# Changing a minibinder against an LRAT domain-containing protein

How can a helical protein grip a surface made mostly of loops? The site on this LRAT domain-containing protein from Percomorphaceae mixes greasy and aromatic side chains with serines, glycines and aspartates. A binder must cover nonpolar surface while compensating any polar groups that it separates from water.

Target sequence: HADLSRPELTDLYNSRVMSAEKMTRRMGSSSSGSGIFSHSGVRLTLEDGSQWLVHKGDGYGDTSETVATRASGMSSDWKVTQTKDIHGSQRVADYVRAGGSDYNLITDNCHHASGRMMKLGG

Starting binder, 85 residues: ETILQILYKQIKKEPSAKLLRKGLREVVKNIYSKNKKIKLEAGKLLEIILEVLIKQPKKYAPHFSKKDHKIMQKQYKFLMRELEQ

Predicted structure:
């Protein structure tokens, strides 16, 4: 997670989400049809206008938890592939929970997590 | 034609647990090769193995041990890091 105090982290997780964008970063110049060599997460825009990336981190299984990080740290390689208006119906914690705490390359990788997140809000 | 290319074609045409496991063994042997063509072929073989597993995990994943899964994850991480550069 970002360098936040415990109260700040609690405030972040309780924040209402206005929109969710599925973000994808492909590795290298070759794009395969499978998308296996890529990473994804969900960029949230909150009521206060701040943006946070929620994803299984860039460890590719070195960590298993879903984290929220400031979107300002995202490189220019990230692209928006889907956008969904949430209108405050979800909180950041809902996305972290949907991302889950486990990692499995075959059954529960970053793409499975972002997929579950994008189902939130109807 | 390399064993990597042969296995790739066989898995693409008609995957089976045996072929996927044989393919993983060949990936392990070749993924760190100093020969760029062989490394690329091993990467493509790993890609199709993972594609099959991810599409039908209940059918194929039980044929791989916890050690096999760790190997696949390590090889995937290696290739992801290579592609970032």
């Amino acid at each position: 997670h970002a360098d936040l105090s415990r109260p700040e982290l609690t405030d972040l997780y309780n924040s209402r989400v206005m929109s969710a964008e599925k973000m994808t970063r492909r590795m290298g110049s070759s794009s395969s049809g499978s998308g296996i060599f890529s990473h994804s997460g969900v960029r949230l825009t909150l009521e206060d206008g701040s943006q946070w990336l929620v994803h299984k981190g860039d460890g590719y299984g070195d960590t298993s938890e879903t984290v929220a990080t400031r979107a300002s740290g995202m490189s220019s390689d990230w692209k928006v592939t889907q956008t969904k208006d949430i209108h405050g119906s979800q909180r950041v914690a809902d996305y972290v929970r949907a991302g889950g705490s486990d990692y499995n390359l075959i059954t529960d990788n970053c793409h499975h997590a972002s997929g579950r997140m994008m189902k939130l809000g109807g | 034609e390399t064993i990597l290319q042969i296995l790739y074609k066989q898995i693409k045409k008609e995957p089976s647990a045996k072929l996927l496991r044989k393919g993983l063994r060949e990936v392990v042997k070749n993924i760190y090769s100093k020969n760029k063509k062989i490394k690329l072929e091993a990467g493509k073989l790993l890609e199709i193995i993972l594609e099959v597993l991810i599409k039908q995990p209940k059918k194929y994943a039980p044929h791989f041990s916890k050690k096999d899964h760790k190997i696949m994850q390590k090889q995937y991480k290696f290739l992801m890091r290579e592609l970032e550069q």

All structures and binding outcomes here are inferred by computation, not observed in experiments.

The binder meets the site with helices 3 and 5. Helix 3 lies against target Ser32, Ser34, Ile36, Phe37, Leu105 and Ile106. Helix 5 shares some of that surface and also reaches target Met27 and the loop from Asp58 to Asp62. Each variant is made from, and compared with, the current lead, meaning the best design so far.

## 1. G43I/E51Q

Both changes fall in helix 3, where binder Gly43 only grazes target Phe37 and binder Glu51 rests against target Ser34. Should the binder carry G43I/E51Q, its affinity is predicted to rise, and this variant becomes the current lead.

The new Ile43 lies against target Phe37, while Gln51 touches target Ile36 as well as Ser34. Giving an aromatic ring a nonpolar neighbour plausibly helps, but the changes arrive together, so neither can claim the credit.

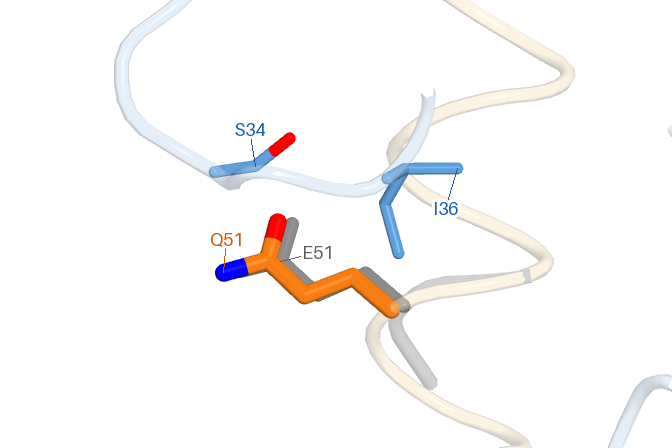
The E51Q change, with the old side chain in gray, the new one in orange, and target Ser34 and Ile36 in blue. Each close-up shows one of several predicted models, with close polar atoms joined by dashes; only those that persist from model to model count as bonds in the text.

## 2. L79E

Binder Leu79, in helix 5, also touches target Phe37. With L79E, predicted affinity stays about level, and the current lead is kept.

Glutamate still contacts the ring, perhaps through its methylene groups. That a charged residue can stand in suggests that leucine's greasy bulk brings little net benefit here.

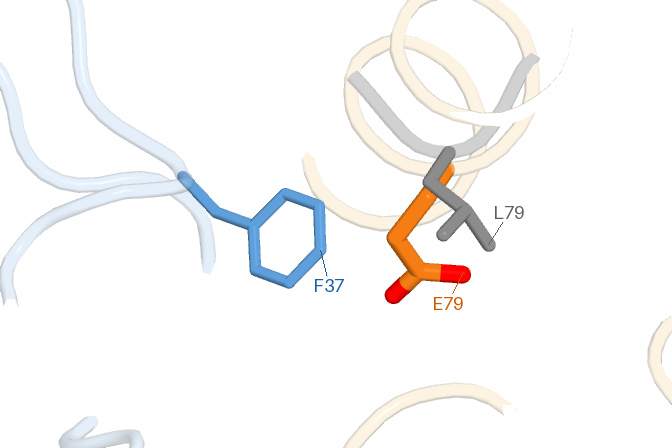
The L79E change beside target Phe37.

## 3. L79A

The same binder Leu79, next to target Phe37, is now trimmed to a methyl side chain. Set against the current lead, L79A outperforms it in predicted binding and is carried forward.

Ala79 still reaches target Phe37, and binder Leu46 now meets that ring too. A small residue may let the two helices settle more closely around it.

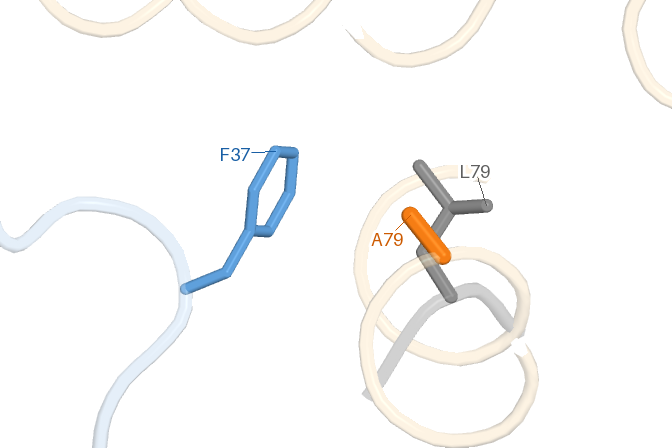
The L79A change beside target Phe37.

## 4. Y76L

Binder Tyr76, in helix 5, hydrogen-bonds to the backbone of target Ile36 and Ser38 and nestles among target Ile36, Phe37 and Leu105. Modelled engagement of the target by the Y76L variant wanes sharply, and the change is dropped.

Leucine keeps contact with target Phe37 and Leu105, but its side chain cannot hydrogen-bond. Binder Leu46, Gln73 and Arg81 also lose contacts. The likely cost is covering polar backbone without offering it a partner.

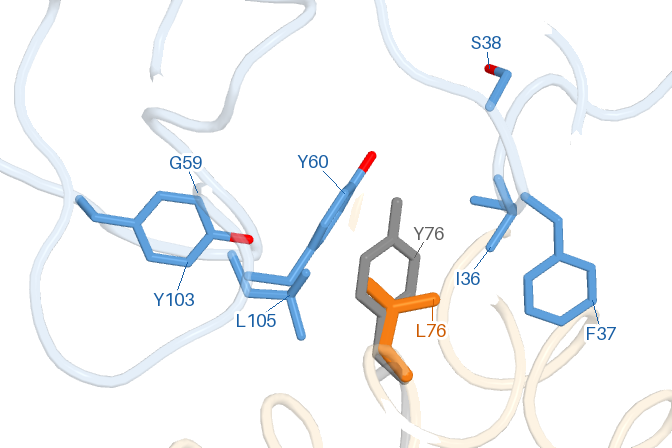
The Y76L change among target Ile36, Phe37, Ser38, Leu105 and nearby residues.

## 5. L46V

Binder Leu46, in helix 3, borders target Phe37. Should the binder carry L46V, its affinity is expected to hold roughly steady, so the current lead keeps leucine.

Valine maintains the contact with the ring. This position seems to accept either nonpolar shape.

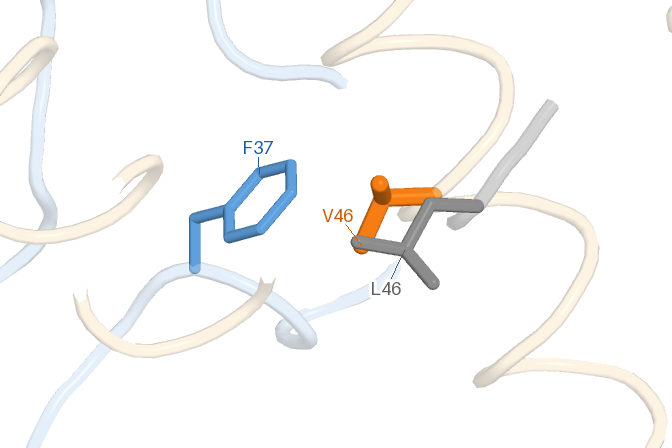
The L46V change beside target Phe37.

## 6. E47V

Binder Glu47, in helix 3, hydrogen-bonds to target Ser32 and Ser34 while lying along target Ile36 and Phe37. With E47V, predicted affinity is greatly diminished, and glutamate stays.

Valine preserves the nonpolar contacts but loses the bonds to the serines. Binder Ile43 and Leu46 also come away from target Phe37. A long side chain with a polar tip may be what holds this loop against helix 3.

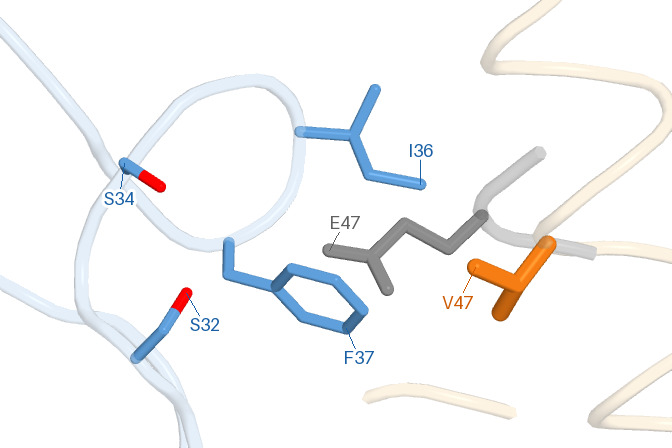
The E47V change with target Ser32, Ser34, Ile36 and Phe37.

## 7. L50A

Binder Leu50, in helix 3, spans target Ile36 and Leu105, which belong to separate loops. Set against the current lead, L50A falls far short in predicted binding and is set aside.

Alanine reaches only target Ile36, and binder Glu47 and Gln51 lose touch with that residue. Binder Gln73 picks up target Leu105, evidently without making up the difference. Shortening the leucine probably leaves a gap in the hydrophobic centre of the interface.

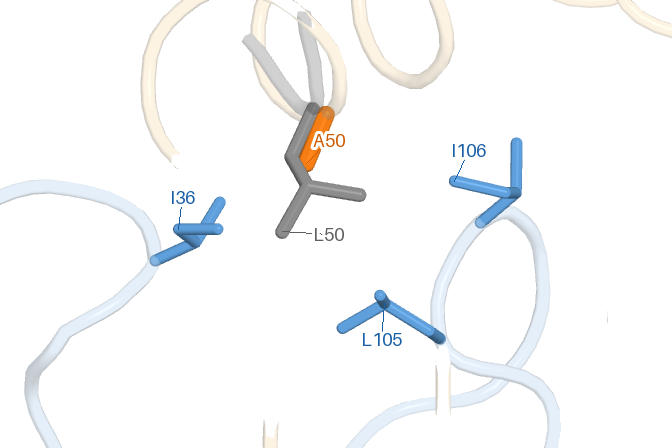
The L50A change with target Ile36, Leu105 and Ile106.

## 8. Q73V/K77M

In helix 5, binder Gln73 hydrogen-bonds to the backbone of target Tyr60, and binder Lys77 forms a salt bridge with target Asp62. Computed engagement by the Q73V/K77M variant weakens, and neither change is kept.

Val73 now touches target Leu105 and Met77 touches target Asp58, while binder His69 gains contacts nearby. The original polar links vanish, however, as does the bridge from binder Arg81 to target Asp62. The acidic loop appears to prefer polar partners, although the cost cannot be divided between the changes.

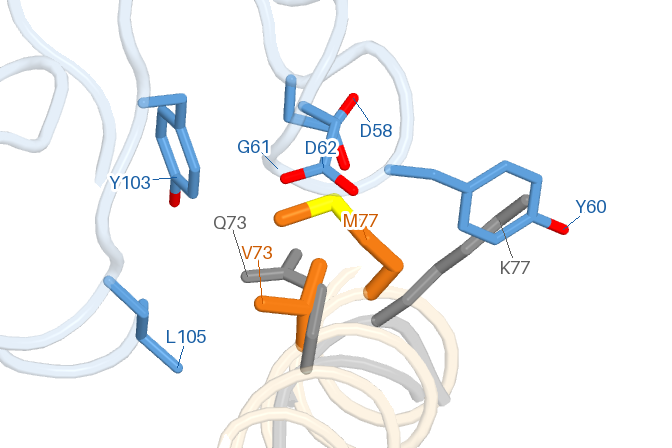
The Q73V/K77M changes with target Asp58, Tyr60, Gly61, Asp62, Tyr103 and Leu105.

## 9. L50Q/R81Q

Binder Leu50 sits against target Ile36 and Leu105, while binder Arg81, in helix 5, leans on target Tyr60 and pairs with Asp62. Should the binder carry L50Q/R81Q, its affinity is predicted to fall steeply. The current lead stands.

Gln50 makes only glancing contact with the hydrophobic patch, and Gln81 keeps target Tyr60 but has no charge for a salt bridge. Poor packing at position 50 would agree with L50A, though either change may contribute.

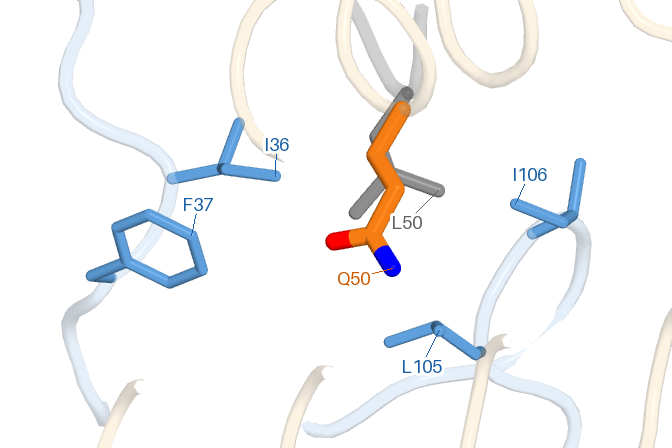
The L50Q change with target Ile36, Phe37, Leu105 and Ile106.

## 10. Y76H

Binder Tyr76, bonded to the backbone of target Ile36 and Ser38, is exchanged for a smaller ring. With Y76H, predicted affinity is roughly retained, and the current lead keeps tyrosine.

Histidine hydrogen-bonds to the backbone of target Ile36 and still meets Phe37 and Leu105. Leucine touches those same side chains yet fares far worse, so the position seems to need a ring that can also bond to the backbone.

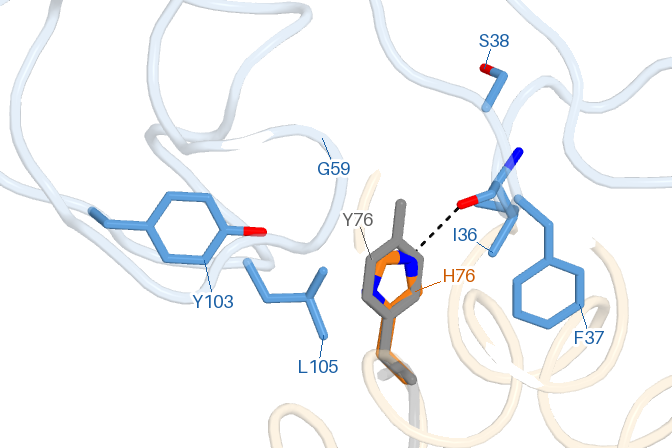
The Y76H change among target Ile36, Phe37, Ser38, Leu105 and nearby residues.

## 11. E47R

This change reverses the charge of binder Glu47, the hydrogen-bond partner of target Ser32 and Ser34. In predicted binding, E47R underperforms the current lead and is not adopted.

Arginine bonds to the backbone of those serines and stays against target Ile36 and Phe37, while binder Arg81 loses its bridge to target Asp62. Length and polarity may explain why arginine costs less than valine, but glutamate apparently fits the loop better.

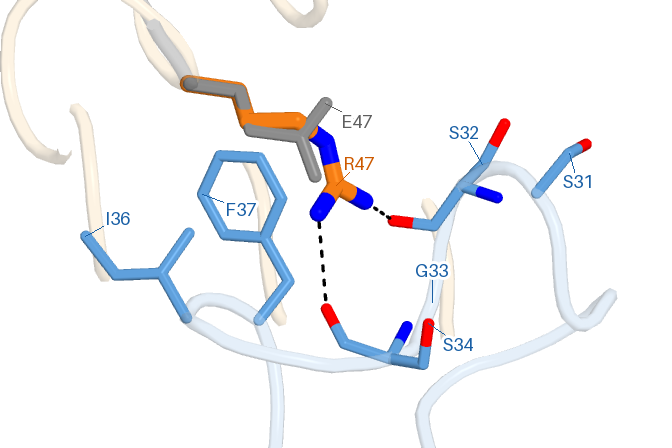
The E47R change with target Ser31, Ser32, Gly33, Ser34, Ile36 and Phe37.

## 12. E84S

Near the end of helix 5, binder Glu84 forms a salt bridge with target Arg25, touches Met27 and hydrogen-bonds to Tyr60. Modelled engagement by the E84S variant intensifies, making it the current lead.

Serine gives up those interactions and simply rests against target Tyr60. Elsewhere, binder Gln73 moves its backbone bond from target Tyr60 to Gly61 and reaches Thr63, and binder Tyr76 gains contact with target Gly61. The local contacts do not explain the gain, but helix 5 may now sit better on the loop. Exposed salt bridges often contribute little, because water already solvates both charges well.

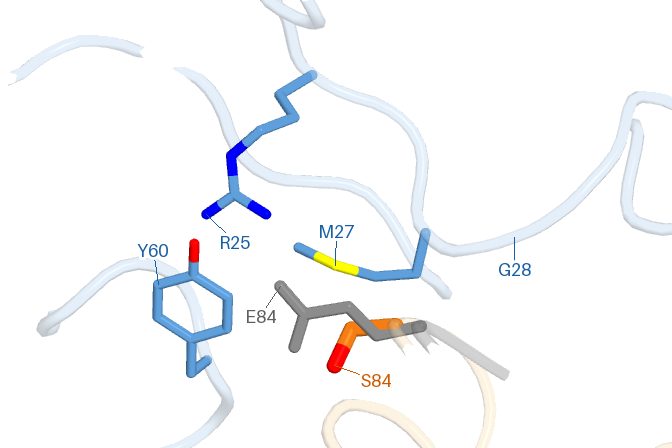
The E84S change with target Arg25, Met27, Gly28 and Tyr60.

## 13. A79V

Binder Ala79 presents its methyl group to target Phe37. Should the binder carry A79V, its affinity is expected to fall, so alanine remains.

Valine touches the same ring, but the contacts that binder Gln73 and Tyr76 have just gained with target Gly61 and Thr63 disappear. Extra bulk may shift the helix, and valine also favors helices less than alanine does.

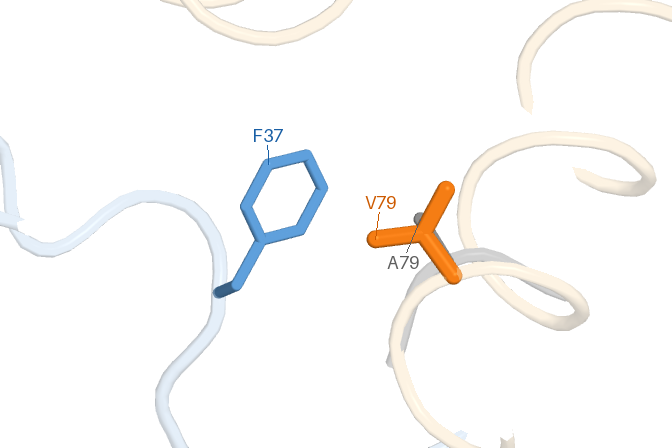
The A79V change beside target Phe37.

## 14. K77R

Binder Lys77 now lies against target Gly61 and forms a salt bridge with Asp62. With K77R, computed affinity is diminished, and lysine is kept.

Arginine bridges to target Asp58 and Asp62, but binder Arg81 loses its own bridge to the latter, and binder Met80 leaves target Gly61. The neighbouring arginines may compete for the same carboxylate, so conserving charge need not conserve the network.

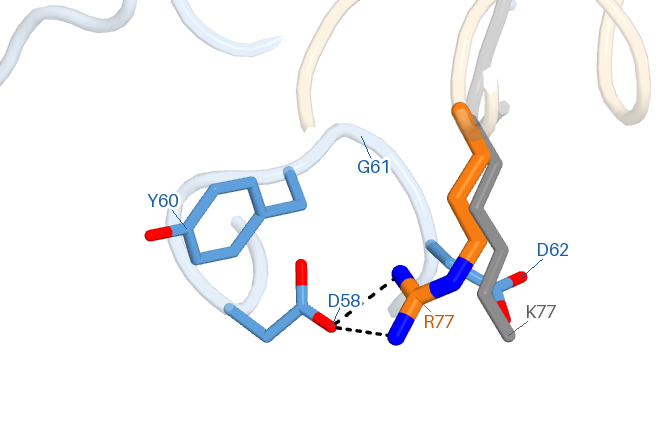
The K77R change with target Asp58, Tyr60, Gly61 and Asp62.

## 15. E47D/K77Y

In the current lead, binder Glu47 hydrogen-bonds to target Ser34 and lies along Ser34, Ile36 and Phe37, while binder Lys77 pairs with target Asp62. E47D/K77Y trails that lead by a wide margin in predicted binding and is discarded.

Asp47 keeps the hydrogen bond but no longer fits snugly against target Ser34. Tyr77 spreads over target Gly59 to Gly61 and bonds to Tyr103, at the expense of the salt bridge. Shorter reach, lost charge or both could be responsible.

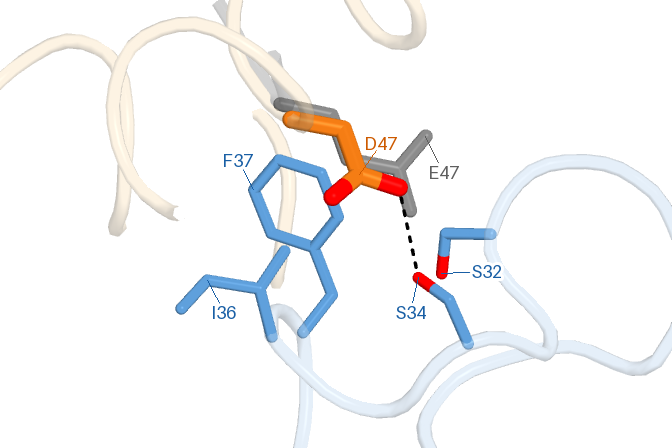
The E47D change with target Ser32, Ser34, Ile36 and Phe37.

## 16. L50W

Binder Leu50, between target Ile36 and Leu105, becomes tryptophan. Predicted engagement by the L50W variant drops sharply, and leucine stays.

The binder cannot be placed reliably on the target, so there are no new contacts to interpret. The large indole may simply exceed the available space.

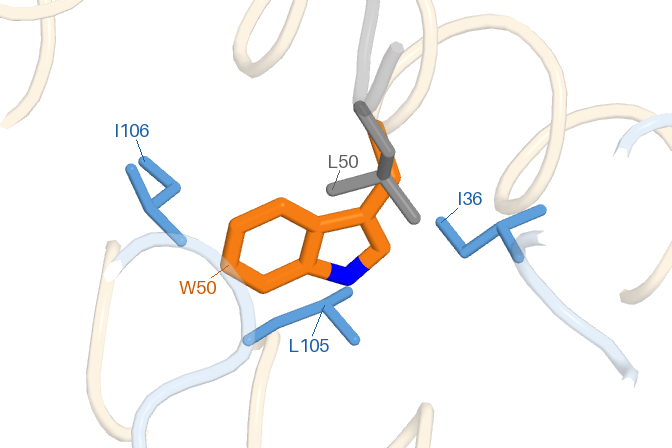
The L50W change with target Ile36, Leu105 and Ile106.

## 17. R81E

Binder Arg81 now forms salt bridges with target Asp58 and Asp62, and it both touches target Tyr60 and bonds to its backbone. Should the binder carry R81E, its affinity is predicted to decline, and the change is not kept.

Glutamate finds no lasting contact with the target, and binder Gln73 and Tyr76 lose their hold on target Gly61. Repulsion from the aspartates is a likely cause.

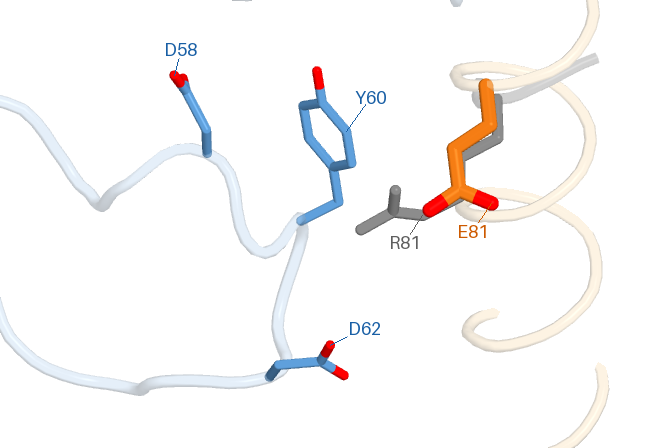
The R81E change with target Asp58, Tyr60 and Asp62.

## The final design

The best design overall is variant 12, carrying G43I/E51Q/L79A/E84S. It is predicted to bind far better than the start, and its interface is modelled with confidence.

Final sequence: ETILQILYKQIKKEPSAKLLRKGLREVVKNIYSKNKKIKLEAIKLLEIILQVLIKQPKKYAPHFSKKDHKIMQKQYKFAMRELSQ

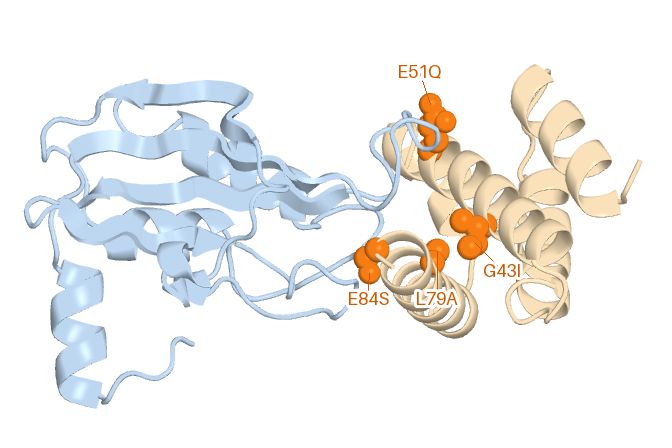
The whole final complex, with the target in pale blue, the binder in pale orange and the side chains that differ from the start as orange spheres.

## What this target wants from a binder

The predictions favor an interface built on binder positions 47, 50 and 76, where single changes can be very costly. Position 50 suits a medium-sized hydrophobic residue, with leucine spanning target Ile36 and Leu105. Position 76 suits a hydrogen-bonding ring, tyrosine or histidine, that reaches the target backbone at Ile36. Position 47 does best with glutamate, which offers a polar tip to the target's serine-rich loop.

Around target Phe37, the predictions favor alanine at binder position 79 and accept leucine or valine at 46. Binder Ile43 and Gln51 are supported only as a pair. Facing the target's acidic loop, the preferred binder residues are Lys77 and Arg81, accompanied by Gln73 and a small serine at 84.

The predictions argue against shrinking or greatly enlarging binder residue 50, placing purely aliphatic side chains at 47 or 76, adding bulk at 79, and putting negative charge at 81. Even the mild swap of lysine for arginine at 77 is disfavored, so each change is best judged along with its effect on its neighbours.